A protein surface that mixes exposed aromatic rings with acidic and basic side chains poses an awkward chemical problem. A binder must cover the nonpolar parts while giving any charged group it buries a substitute for the water it displaces. The target here, a DUF5666 domain-containing protein from Hyalangium, offered such a surface across its strands and loops, and the binder was an antibody Fv.

Target sequence: MGTLGLVSMPALAQEPPAEVRSLREVSGPITAVNLRGGTVTVELEQANERVELRVDGDTTIFLPGRTGHLADLKAGQRVRAAYEPRERIWVAQWIELLEP

Starting design: VH: EVQLQESGPSLVKPSQTLSLTCSVTGDSVTSDKWSWIRKFPGNKLEYMGYIDYDGSTFYHPSLKSRISITRDTSKNQYYLQLNSVTTEDTATYYCARKHLKYWGQGTSVTVSS VL: DIVLTQSPATLSVTPGDSVSLSCRASQSVRLELHWYQQKSHESPRLLIKYILTVKSGIPSRFSGSGSGTDFTLSINSVETEDFGMYFCQQSLTDAITFGGGTKLEIK

The two are predicted to dock like this:
Amino acid sequence: MGTLGLVSMPALAQEPPAEVRSLREVSGPITAVNLRGGTVTVELEQANERVELRVDGDTTIFLPGRTGHLADLKAGQRVRAAYEPRERIWVAQWIELLEP
Amino acid sequence: EVQLQESGPSLVKPSQTLSLTCSVTGDSVTSDKWSWIRKFPGNKLEYMGYIDYDGSTFYHPSLKSRISITRDTSKNQYYLQLNSVTTEDTATYYCARKHLKYWGQGTSVTVSS
Amino acid sequence: DIVLTQSPATLSVTPGDSVSLSCRASQSVRLELHWYQQKSHESPRLLIKYILTVKSGIPSRFSGSGSGTDFTLSINSVETEDFGMYFCQQSLTDAITFGGGTKLEIK
């Protein structure tokens, strides 16, 4: 952190130009999968927080060598995900299962 | 099932404001990002902008001084206003939802004196 | 703006031919490249999202490939219903852009 701490994503990036994407990315281990509710919870290791992402029929789930479904994800697996904030929920656009 | 339907005038005179309505059924206009896109003669598509769940907007830079996207949540509609139109604004206008999976049927607008 | 250049502009084929449509981006768009079909008097229809993910209900003869700046839509054994316009679209930023399109027509 010290090597990046001088000018890590500085405050200048908090007001991005209109061409900066609204899509945000996170990575970390899955802590919960709710198949009936259509959600996956990911731990944000850098922030020591958890986020619950809604997974719907438009969410692309990348598995090694194929695409998959929410049922293919399990707690303990590491993922990278892109999401958009909505009112009080965060909707996953894609989730990529990471290999060790 | 989400459905979108555009409505508005088919003919607008130069220098006037083009005003279009998108009526949304099957979901709330506050649940997602809602877009306007147009297709010019010659099949060129242009993304115009969106209104997001919190009412914030994005406008394509080439249109930023002329475009306004608004909504009426009680009617479940959102709107396009394009000021000071010219014949180069003649196009088919589409409303669309999310990452452009759901599109309206499109409405043809001619700008002519 | 990120410019998407599609080639060829027109592709004339006989049903049964296999074809490839090219889309090249002016800068890397990572995974954020999508393909649409538009037939006459219809709205655009999403075929493929995120380079290679074919939407449910899309015939298996459609596939996508590529990475970074160079992308391909492939149609194995073109059918008469496939003819129309094909557009690539990037979503790396909110300033979404489309390619100029490829017209697929019967020879």
């Amino acid at each position: 952190m010290g090597t990046l701490g001088l000018v890590s994503m500085p405050a200048l990036a908090q007001e991005p130009p209109a061409e900066v994407r609204s899509l945000r990315e996170v990575s970390g281990p899955i802590t919960a999968v709710n198949l009936r509710g259509g959600t996956v919870t990911v731990e944000l290791e850098q922030a020591n927080e958890r986020v619950e992402l809604r997974v719907d029929g438009d969410t692309t789930i990348f598995l090694p060598g194929r695409t998959g479904h929410l049922a293919d994800l399990k707690a303990g697996q590491r993922v990278r995900a892109a999401y958009e904030p909505r009112e009080r929920i965060w909707v996953a656009q894609w989730i990529e299962l990471l290999e060790p | 099932e989400v459905q979108l339907q555009e409505s508005g005038p088919s003919l607008v005179k130069p220098s006037q404001t083009l005003s279009l309505t998108c009526s949304v059924t099957g979901d709330s206009v506050t649940s997602d990002k809602w877009s306007w896109i147009r297709k010019f003669p010659g099949n060129k598509l242009e993304y115009m902008g969106y209104i997001d769940y919190d009412g914030s907007t994005f406008y394509h830079p080439s249109l930023k001084s002329r475009i306004s996207i608004t909504r009426d949540t009680s009617k479940n509609q959102y709107y396009l206003q394009l000021n000071s139109v010219t014949t180069e604004d003649t196009a088919t206008y589409y409303c669309a939802r999310k990452h452009l999976k759901y599109w309206g049927q499109g409405t043809s607008v001619t700008v002519s004196s | 703006d990120i410019v998407l250049t599609q080639s060829p502009a027109t592709l004339s084929v006989t049903p049964g031919d296999s074809v490839s449509l090219s889309c090249r981006a002016s800068q890397s768009v990572r995974l954020e490249l999508h393909w649409y079909q538009q037939k006459s008097h219809e709205s655009p229809r999403l075929l493929i999202k995120y380079i290679l993910t074919v939407k449910s209900g899309i015939p298996s003869r459609f596939s996508g490939s590529g990475s970074g700046t160079d992308f391909t839509l492939s149609i194995n054994s073109v059918e008469t219903e496939d003819f129309g316009m094909y557009f690539c679209q990037q979503s790396l930023t909110d300033a979404i852009t489309f390619g100029g399109g490829t017209k697929l027509e019967i020879k």

All structures and binding outcomes described here were computed, with no experimental affinity measurements behind them. Binder residues carry H: for the heavy chain or L: for the light chain, and target residues have no prefix. Numbering runs sequentially along each chain rather than following an antibody scheme.

In the starting model, CDR-H1 and CDR-H2 met the target around Glu84 and Arg86, while CDR-H3 reached Asp58 and Gln93. The light chain lay against Thr60, Phe62 and Trp94 and along the stretch from Val20 to Glu25. Each step made one change to the current lead, the best design up to that point, and was compared with it.

With H:D32N, the first change, the predicted association of the binder with the target deteriorated. H:Asp32 in CDR-H1 had formed a salt bridge with Arg86, although it also sat near the like-charged Glu84. Asparagine keeps roughly the same shape without the charge, so the attraction may have been worth more than the repulsion cost. The variant could not be placed reliably on the target, which left that reading tentative, and the change was dropped.

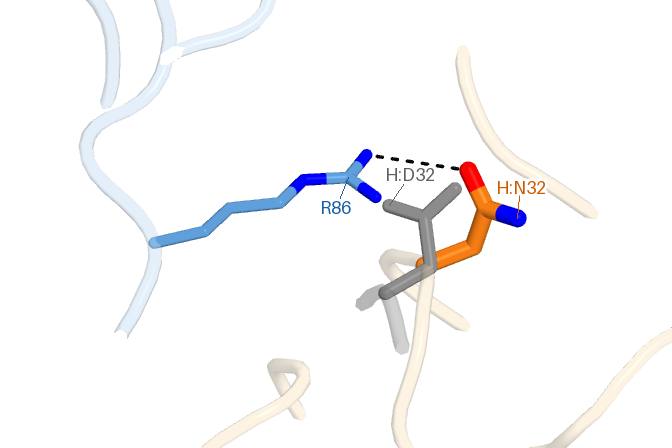
H:D32N is shown near Arg86, with the old side chain in gray, the new one in orange and the target in blue, as in all the close-ups. The close-ups each come from a single predicted structure, whose polar contacts are dashed; the description keeps to bonds found in a majority of the models.

Computed binding after H:K33D also worsened. H:Lys33, the next residue in CDR-H1, had made a hydrogen bond to Ser22 and a salt bridge with Glu84 while lying close to Arg86. A short, acidic aspartate might suit the arginine, but it would probably repel Glu84. No dependable pose emerged to confirm this, and the lysine stayed.

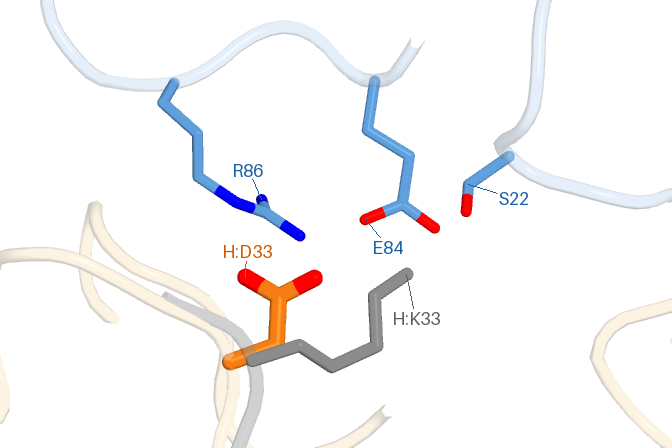
H:K33D is overlaid on the earlier design's pose, beside Ser22, Glu84 and Arg86.

With L:L31D in place, the binder was predicted to underperform the current lead. L:Leu31 in CDR-L1 had rested against Phe62. A carboxylate is costly to strip of water and gains little from a phenyl ring, a plausible reason for the decline, though the variant's position on the target was uncertain. The starting design remained the lead.

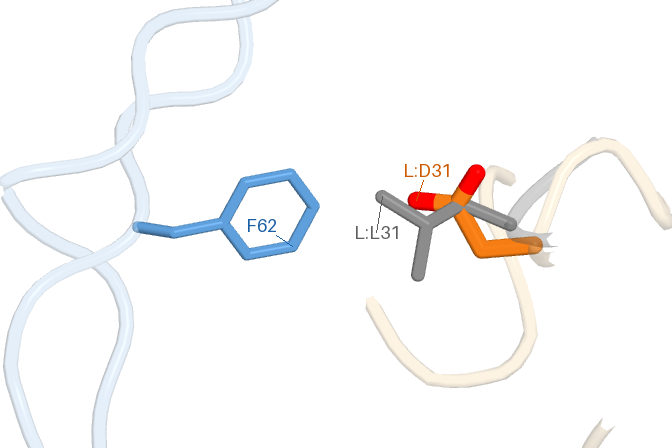
L:L31D is superimposed on the earlier design's pose, next to Phe62.

When the binder took on H:Y53W, its modelled engagement with the target was enhanced. H:Tyr53 in CDR-H2 had lain against Pro85, Arg86 and Glu87. Tryptophan kept the packing with Arg86 and Glu87 and formed a hydrogen bond to the backbone of Pro85. Its indole offers both a broad face and an NH donor, which seemed to suit this loop. The variant became the current lead.

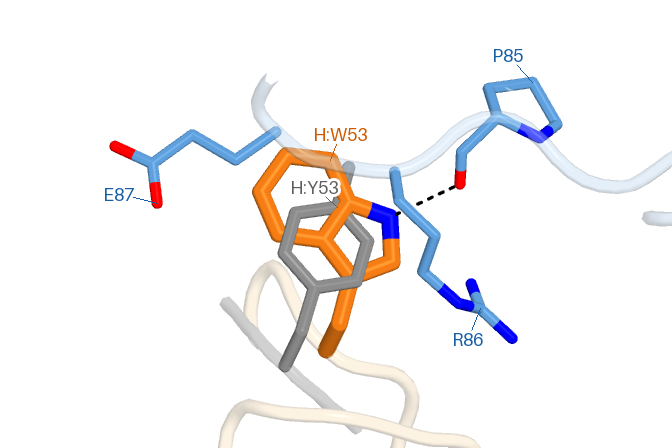
H:Y53W is shown against Pro85, Arg86 and Glu87.

With L:Y50S, the predicted association deteriorated sharply. L:Tyr50 in CDR-L2 had spanned Thr60, Phe62 and Trp94. Serine retains a hydroxyl but has no ring and little reach, so it probably left this patch uncovered. The modelling did not settle on a trustworthy pose, and the change was discarded.

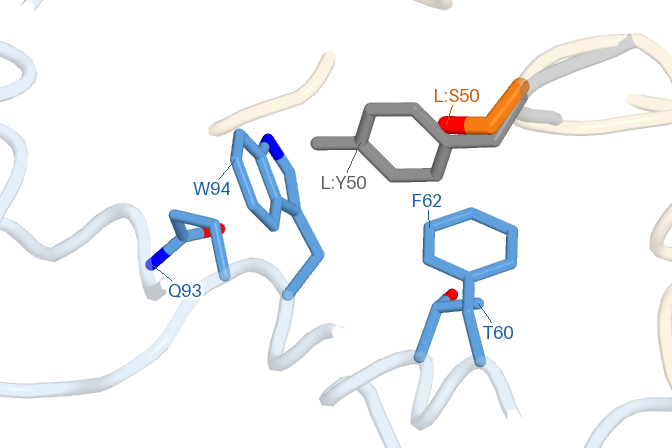
L:Y50S is laid onto the earlier design's pose, with Thr60, Phe62, Gln93 and Trp94.

Computed binding after L:E32Y improved greatly. In the current lead, L:Glu32 of CDR-L1 had formed a salt bridge with Arg21 and a hydrogen bond to Trp94. Tyrosine gave up the salt bridge, but it packed against Leu23 and Trp94 and hydrogen-bonded to Glu25 and Trp94. A ring tipped with a hydroxyl apparently served this partly nonpolar spot better than a charge did. The change was carried forward alongside H:Trp53.

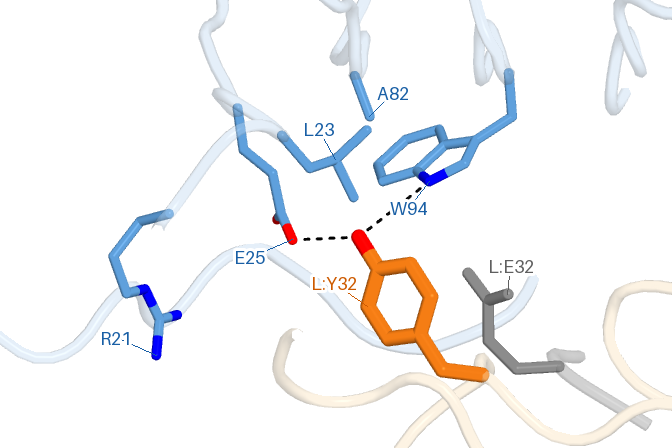
L:E32Y is shown among Arg21, Leu23, Glu25, Ala82 and Trp94.

With L:Y32M in place, the binder was predicted to fall far short of the current lead. Methionine still lay against Trp94, but the Leu23 contact and the hydrogen bonds of L:Tyr32 were gone. Nearby, L:Leu31 lost its contact with Trp94, and L:Arg30 came close to the like-charged Arg80. A flexible nonpolar chain seemed to do only part of the tyrosine's job, and it was not kept.

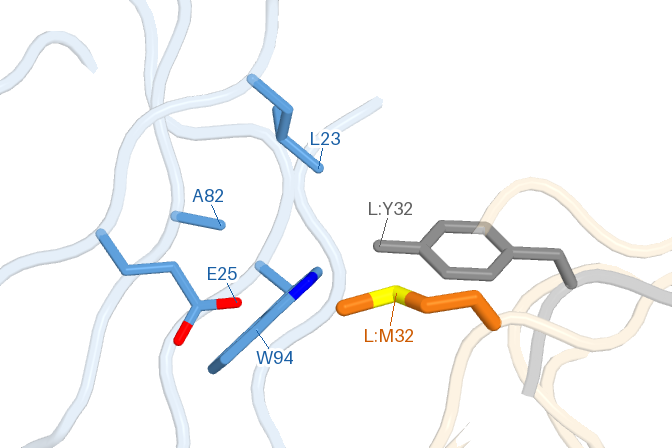
L:Y32M is shown with Leu23, Glu25, Ala82 and Trp94.

Once the binder carried H:D52L, its modelled engagement was impaired. H:Asp52 in CDR-H2 had formed a salt bridge with Arg86, whereas leucine leaned on Ser22. The pose shifted, H:Lys98 came against Asp58, and L:Asp94 lost a hydrogen bond to Ser22. Removing an acidic partner of Arg86 may have been the cost, though the rearrangement made it hard to assign a single cause. The aspartate was retained.

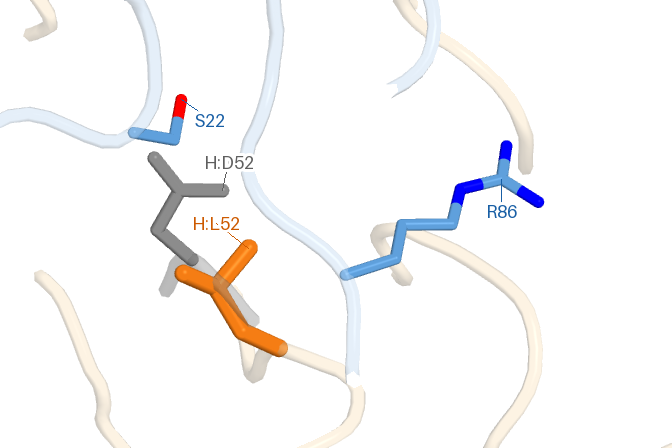
H:D52L is shown near Ser22 and Arg86.

With L:Y32I, the predicted association weakened severely. Isoleucine only grazed Trp94 and reproduced neither the tyrosine's hydrogen bonds nor its packing with Leu23. The binder also moved: L:Leu31 left Trp94, L:Thr53 left Thr60, and H:Asp52 approached the like-charged Glu84. A short, branched side chain probably could not fill the space the ring had occupied, and the lead was unchanged.

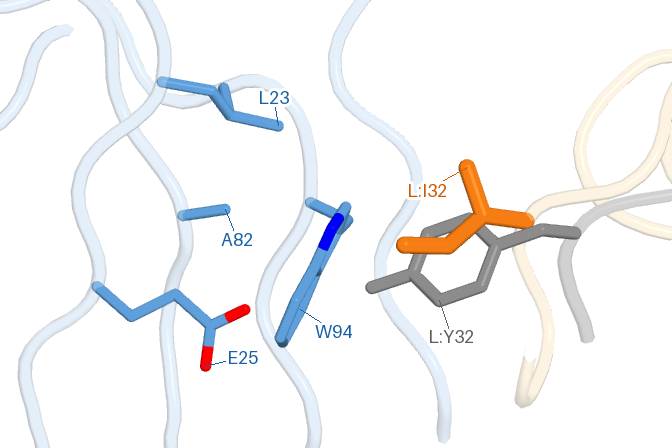
L:Y32I is shown with Leu23, Glu25, Ala82 and Trp94.

Computed binding after L:L52I remained comparable. L:Leu52 in CDR-L2 had only brushed Phe62, and isoleucine packed against it more fully, while L:Asp94 lost a hydrogen bond to Ser22. These differences may have offset each other, or both may have been too small to matter. With no clear gain, the leucine stayed.

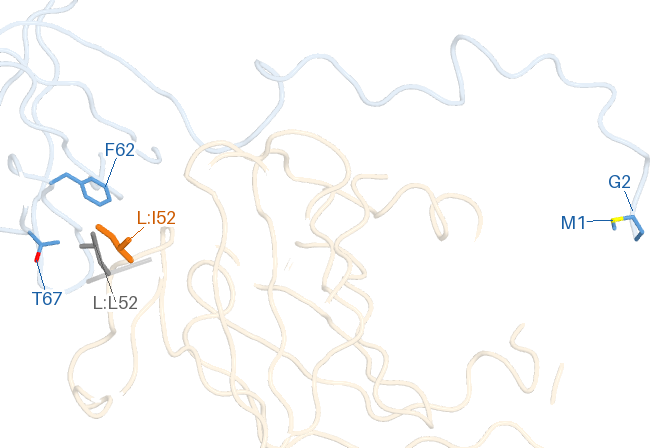
L:L52I is shown with Met1, Gly2, Phe62 and Thr67.

With L:Y32H in place, the binder was expected to trail the current lead by a wide margin. Histidine made only glancing contact with Glu25 and Trp94 and did not pack against Leu23. Although it is aromatic and can form hydrogen bonds, it is shorter than tyrosine. Together with methionine and isoleucine, it suggested that this position needed reach, ring surface and a polar tip in one side chain. L:Tyr32 was kept.

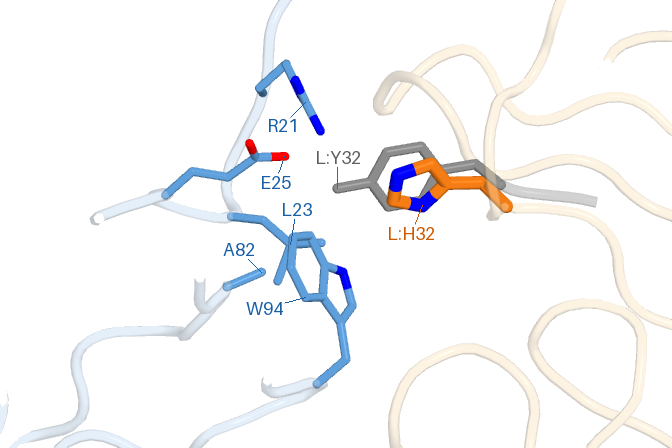
L:Y32H is shown among Arg21, Leu23, Glu25, Ala82 and Trp94.

When the binder took on H:F58Y, its modelled engagement was preserved. H:Phe58 in CDR-H2 had made only light contact with Val20, and tyrosine found no consistent partner on the target. There was apparently little to lose here and nothing for the added hydroxyl to gain, so the change was not adopted.

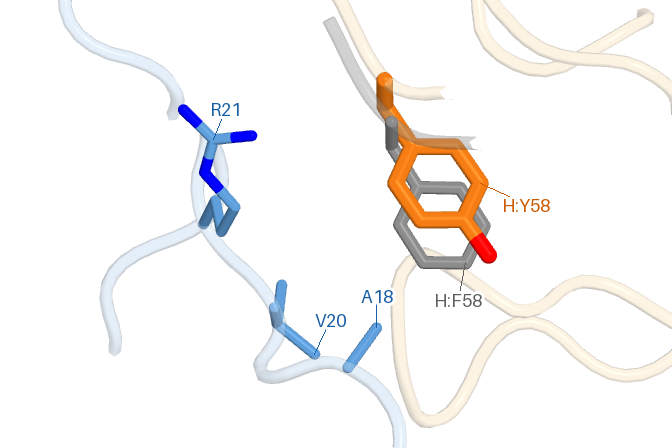
H:F58Y is shown near Ala18, Val20 and Arg21.

With H:H99L, the predicted association held. In the current lead, H:His99 of CDR-H3 had hydrogen-bonded to Glu84, whereas leucine merely skimmed Gln93. The salt bridge from H:Asp52 to Arg86 and a hydrogen bond from L:Asp94 to Ser22 also disappeared. The contacts did not explain why these losses cost so little, and they cautioned against treating every modelled polar contact as essential. The histidine remained.

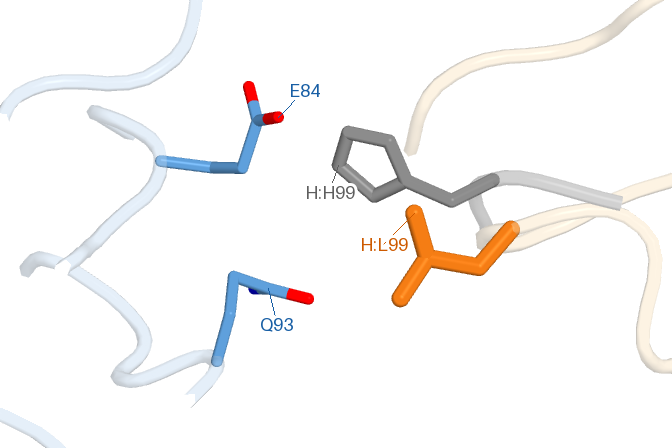
H:H99L is shown beside Glu84 and Gln93.

Computed binding after L:T93Y improved. L:Thr93 in CDR-L3 had scarcely reached Arg21, while tyrosine packed against both Glu19 and Arg21. Long charged side chains have aliphatic stems on which a ring can lie, which may explain the benefit. Elsewhere, the framework residue H:Pro61 came against Pro17 and L:Lys49 gained a hydrogen bond to Thr60, so the effect may not have been purely local. This variant became the current lead.

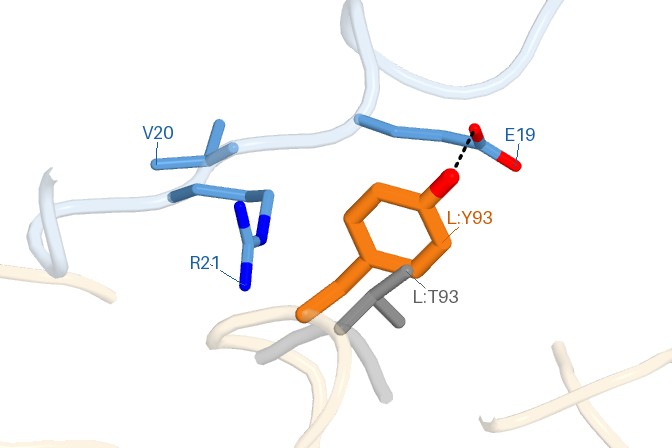
L:T93Y is shown alongside Glu19, Val20 and Arg21.

With L:L92F in place, the binder was predicted to match the current lead. L:Leu92 in CDR-L3 had hydrogen-bonded to Arg21 through its own backbone. Phenylalanine preserved that bond and added packing against the arginine, without a clear benefit. The useful interaction here seemed to belong to the main chain, and the leucine was left in place.

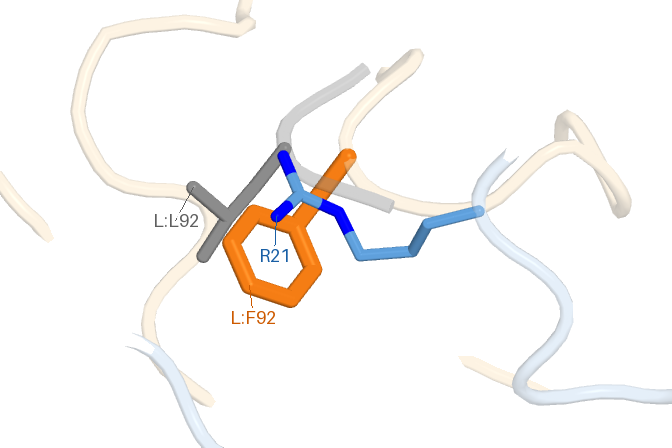
L:L92F is shown next to Arg21.

Once the binder carried L:Y50I, its modelled engagement was badly impaired. Isoleucine kept the tyrosine's contact with Phe62 but not those with Thr60 and Trp94. L:Leu31 also came away from Phe62, and L:Lys49 lost its hydrogen bond to Thr60. A new hydrogen bond from L:Thr53 to Thr60 and a salt bridge from L:Lys55 to Asp58 did not compensate. Nonpolar character without the breadth of a ring appeared insufficient, and the change was rejected.

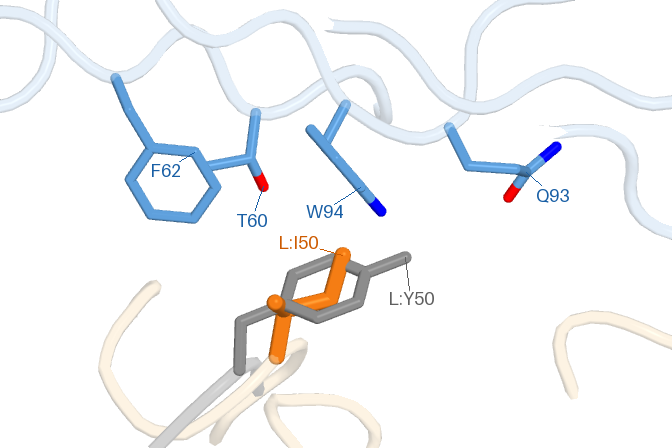
L:Y50I is shown with Thr60, Phe62, Gln93 and Trp94.

With L:Y50D, the predicted association again deteriorated steeply. Aspartate hydrogen-bonded to Thr60 but supplied none of the tyrosine's packing, and L:Leu31 lost touch with Phe62. Hydrogen bonds appeared from L:Tyr32 to Arg21 and from L:Lys49 to the backbone of Gln93, yet did not rescue the design. Serine, isoleucine and aspartate differ widely in polarity, so their shared lack of a large ring was the likeliest explanation. L:Tyr50 stayed.

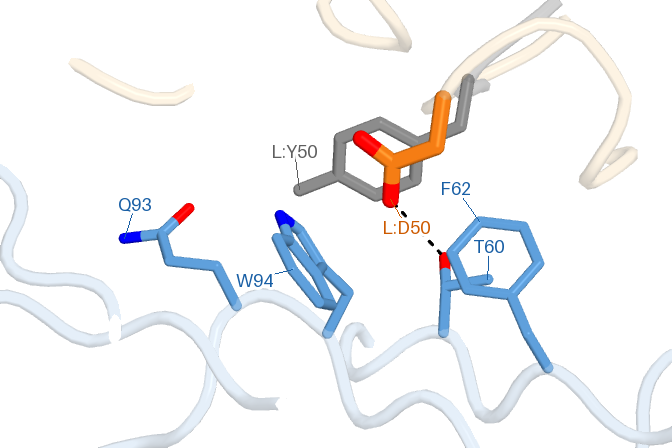
L:Y50D is shown with Thr60, Phe62, Gln93 and Trp94.

Computed binding after H:F58L stayed about the same. In the current lead H:Phe58 lay against Val20, and leucine did likewise. Since tyrosine had also been tolerated, this position seemed to place few demands on its side chain. The change was not carried forward.

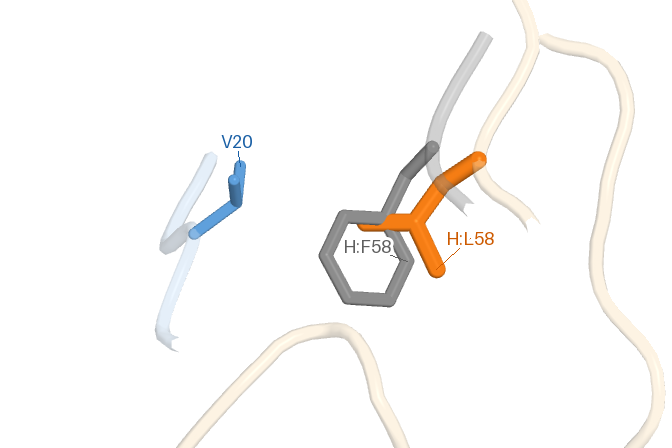
H:F58L is shown against Val20.

The best design overall combined H:Y53W, L:E32Y and L:T93Y. It was predicted to bind far better than the starting design, and its interface was modelled with confidence.

Final design: VH: EVQLQESGPSLVKPSQTLSLTCSVTGDSVTSDKWSWIRKFPGNKLEYMGYIDWDGSTFYHPSLKSRISITRDTSKNQYYLQLNSVTTEDTATYYCARKHLKYWGQGTSVTVSS VL: DIVLTQSPATLSVTPGDSVSLSCRASQSVRLYLHWYQQKSHESPRLLIKYILTVKSGIPSRFSGSGSGTDFTLSINSVETEDFGMYFCQQSLYDAITFGGGTKLEIK

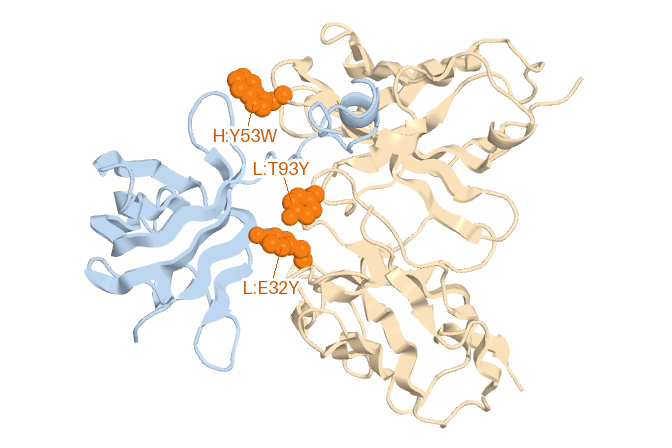
The whole final complex is shown with the target in pale blue, the binder in pale orange and the side chains that differ from the start as orange spheres.

For this target, the predictions favored above all a pair of light-chain tyrosines around Trp94. L:Tyr50 covered Thr60, Phe62 and Trp94, while L:Tyr32 combined packing on Leu23 and Trp94 with hydrogen bonds to Glu25 and Trp94. Every replacement tried for either tyrosine was heavily penalized, whether polar or aliphatic. Beside them, L:Leu31 gave Phe62 a nonpolar partner that aspartate could not replace.

Along the target's loops, the predictions favored large aromatic side chains where they added contact: H:Trp53 against Pro85 to Glu87, and L:Tyr93 against Glu19 and Arg21. Around Glu84 and Arg86 they favored keeping the original charges, acidic at H:Asp32 and H:Asp52 and basic at H:Lys33. Positions H:58, H:99, L:52 and L:92 tolerated the substitutions tried but offered no clear gain. The moves to avoid, on this computed evidence, were shrinking the central rings, placing an acid against Phe62, and neutralizing or reversing the charges that faced Glu84 and Arg86.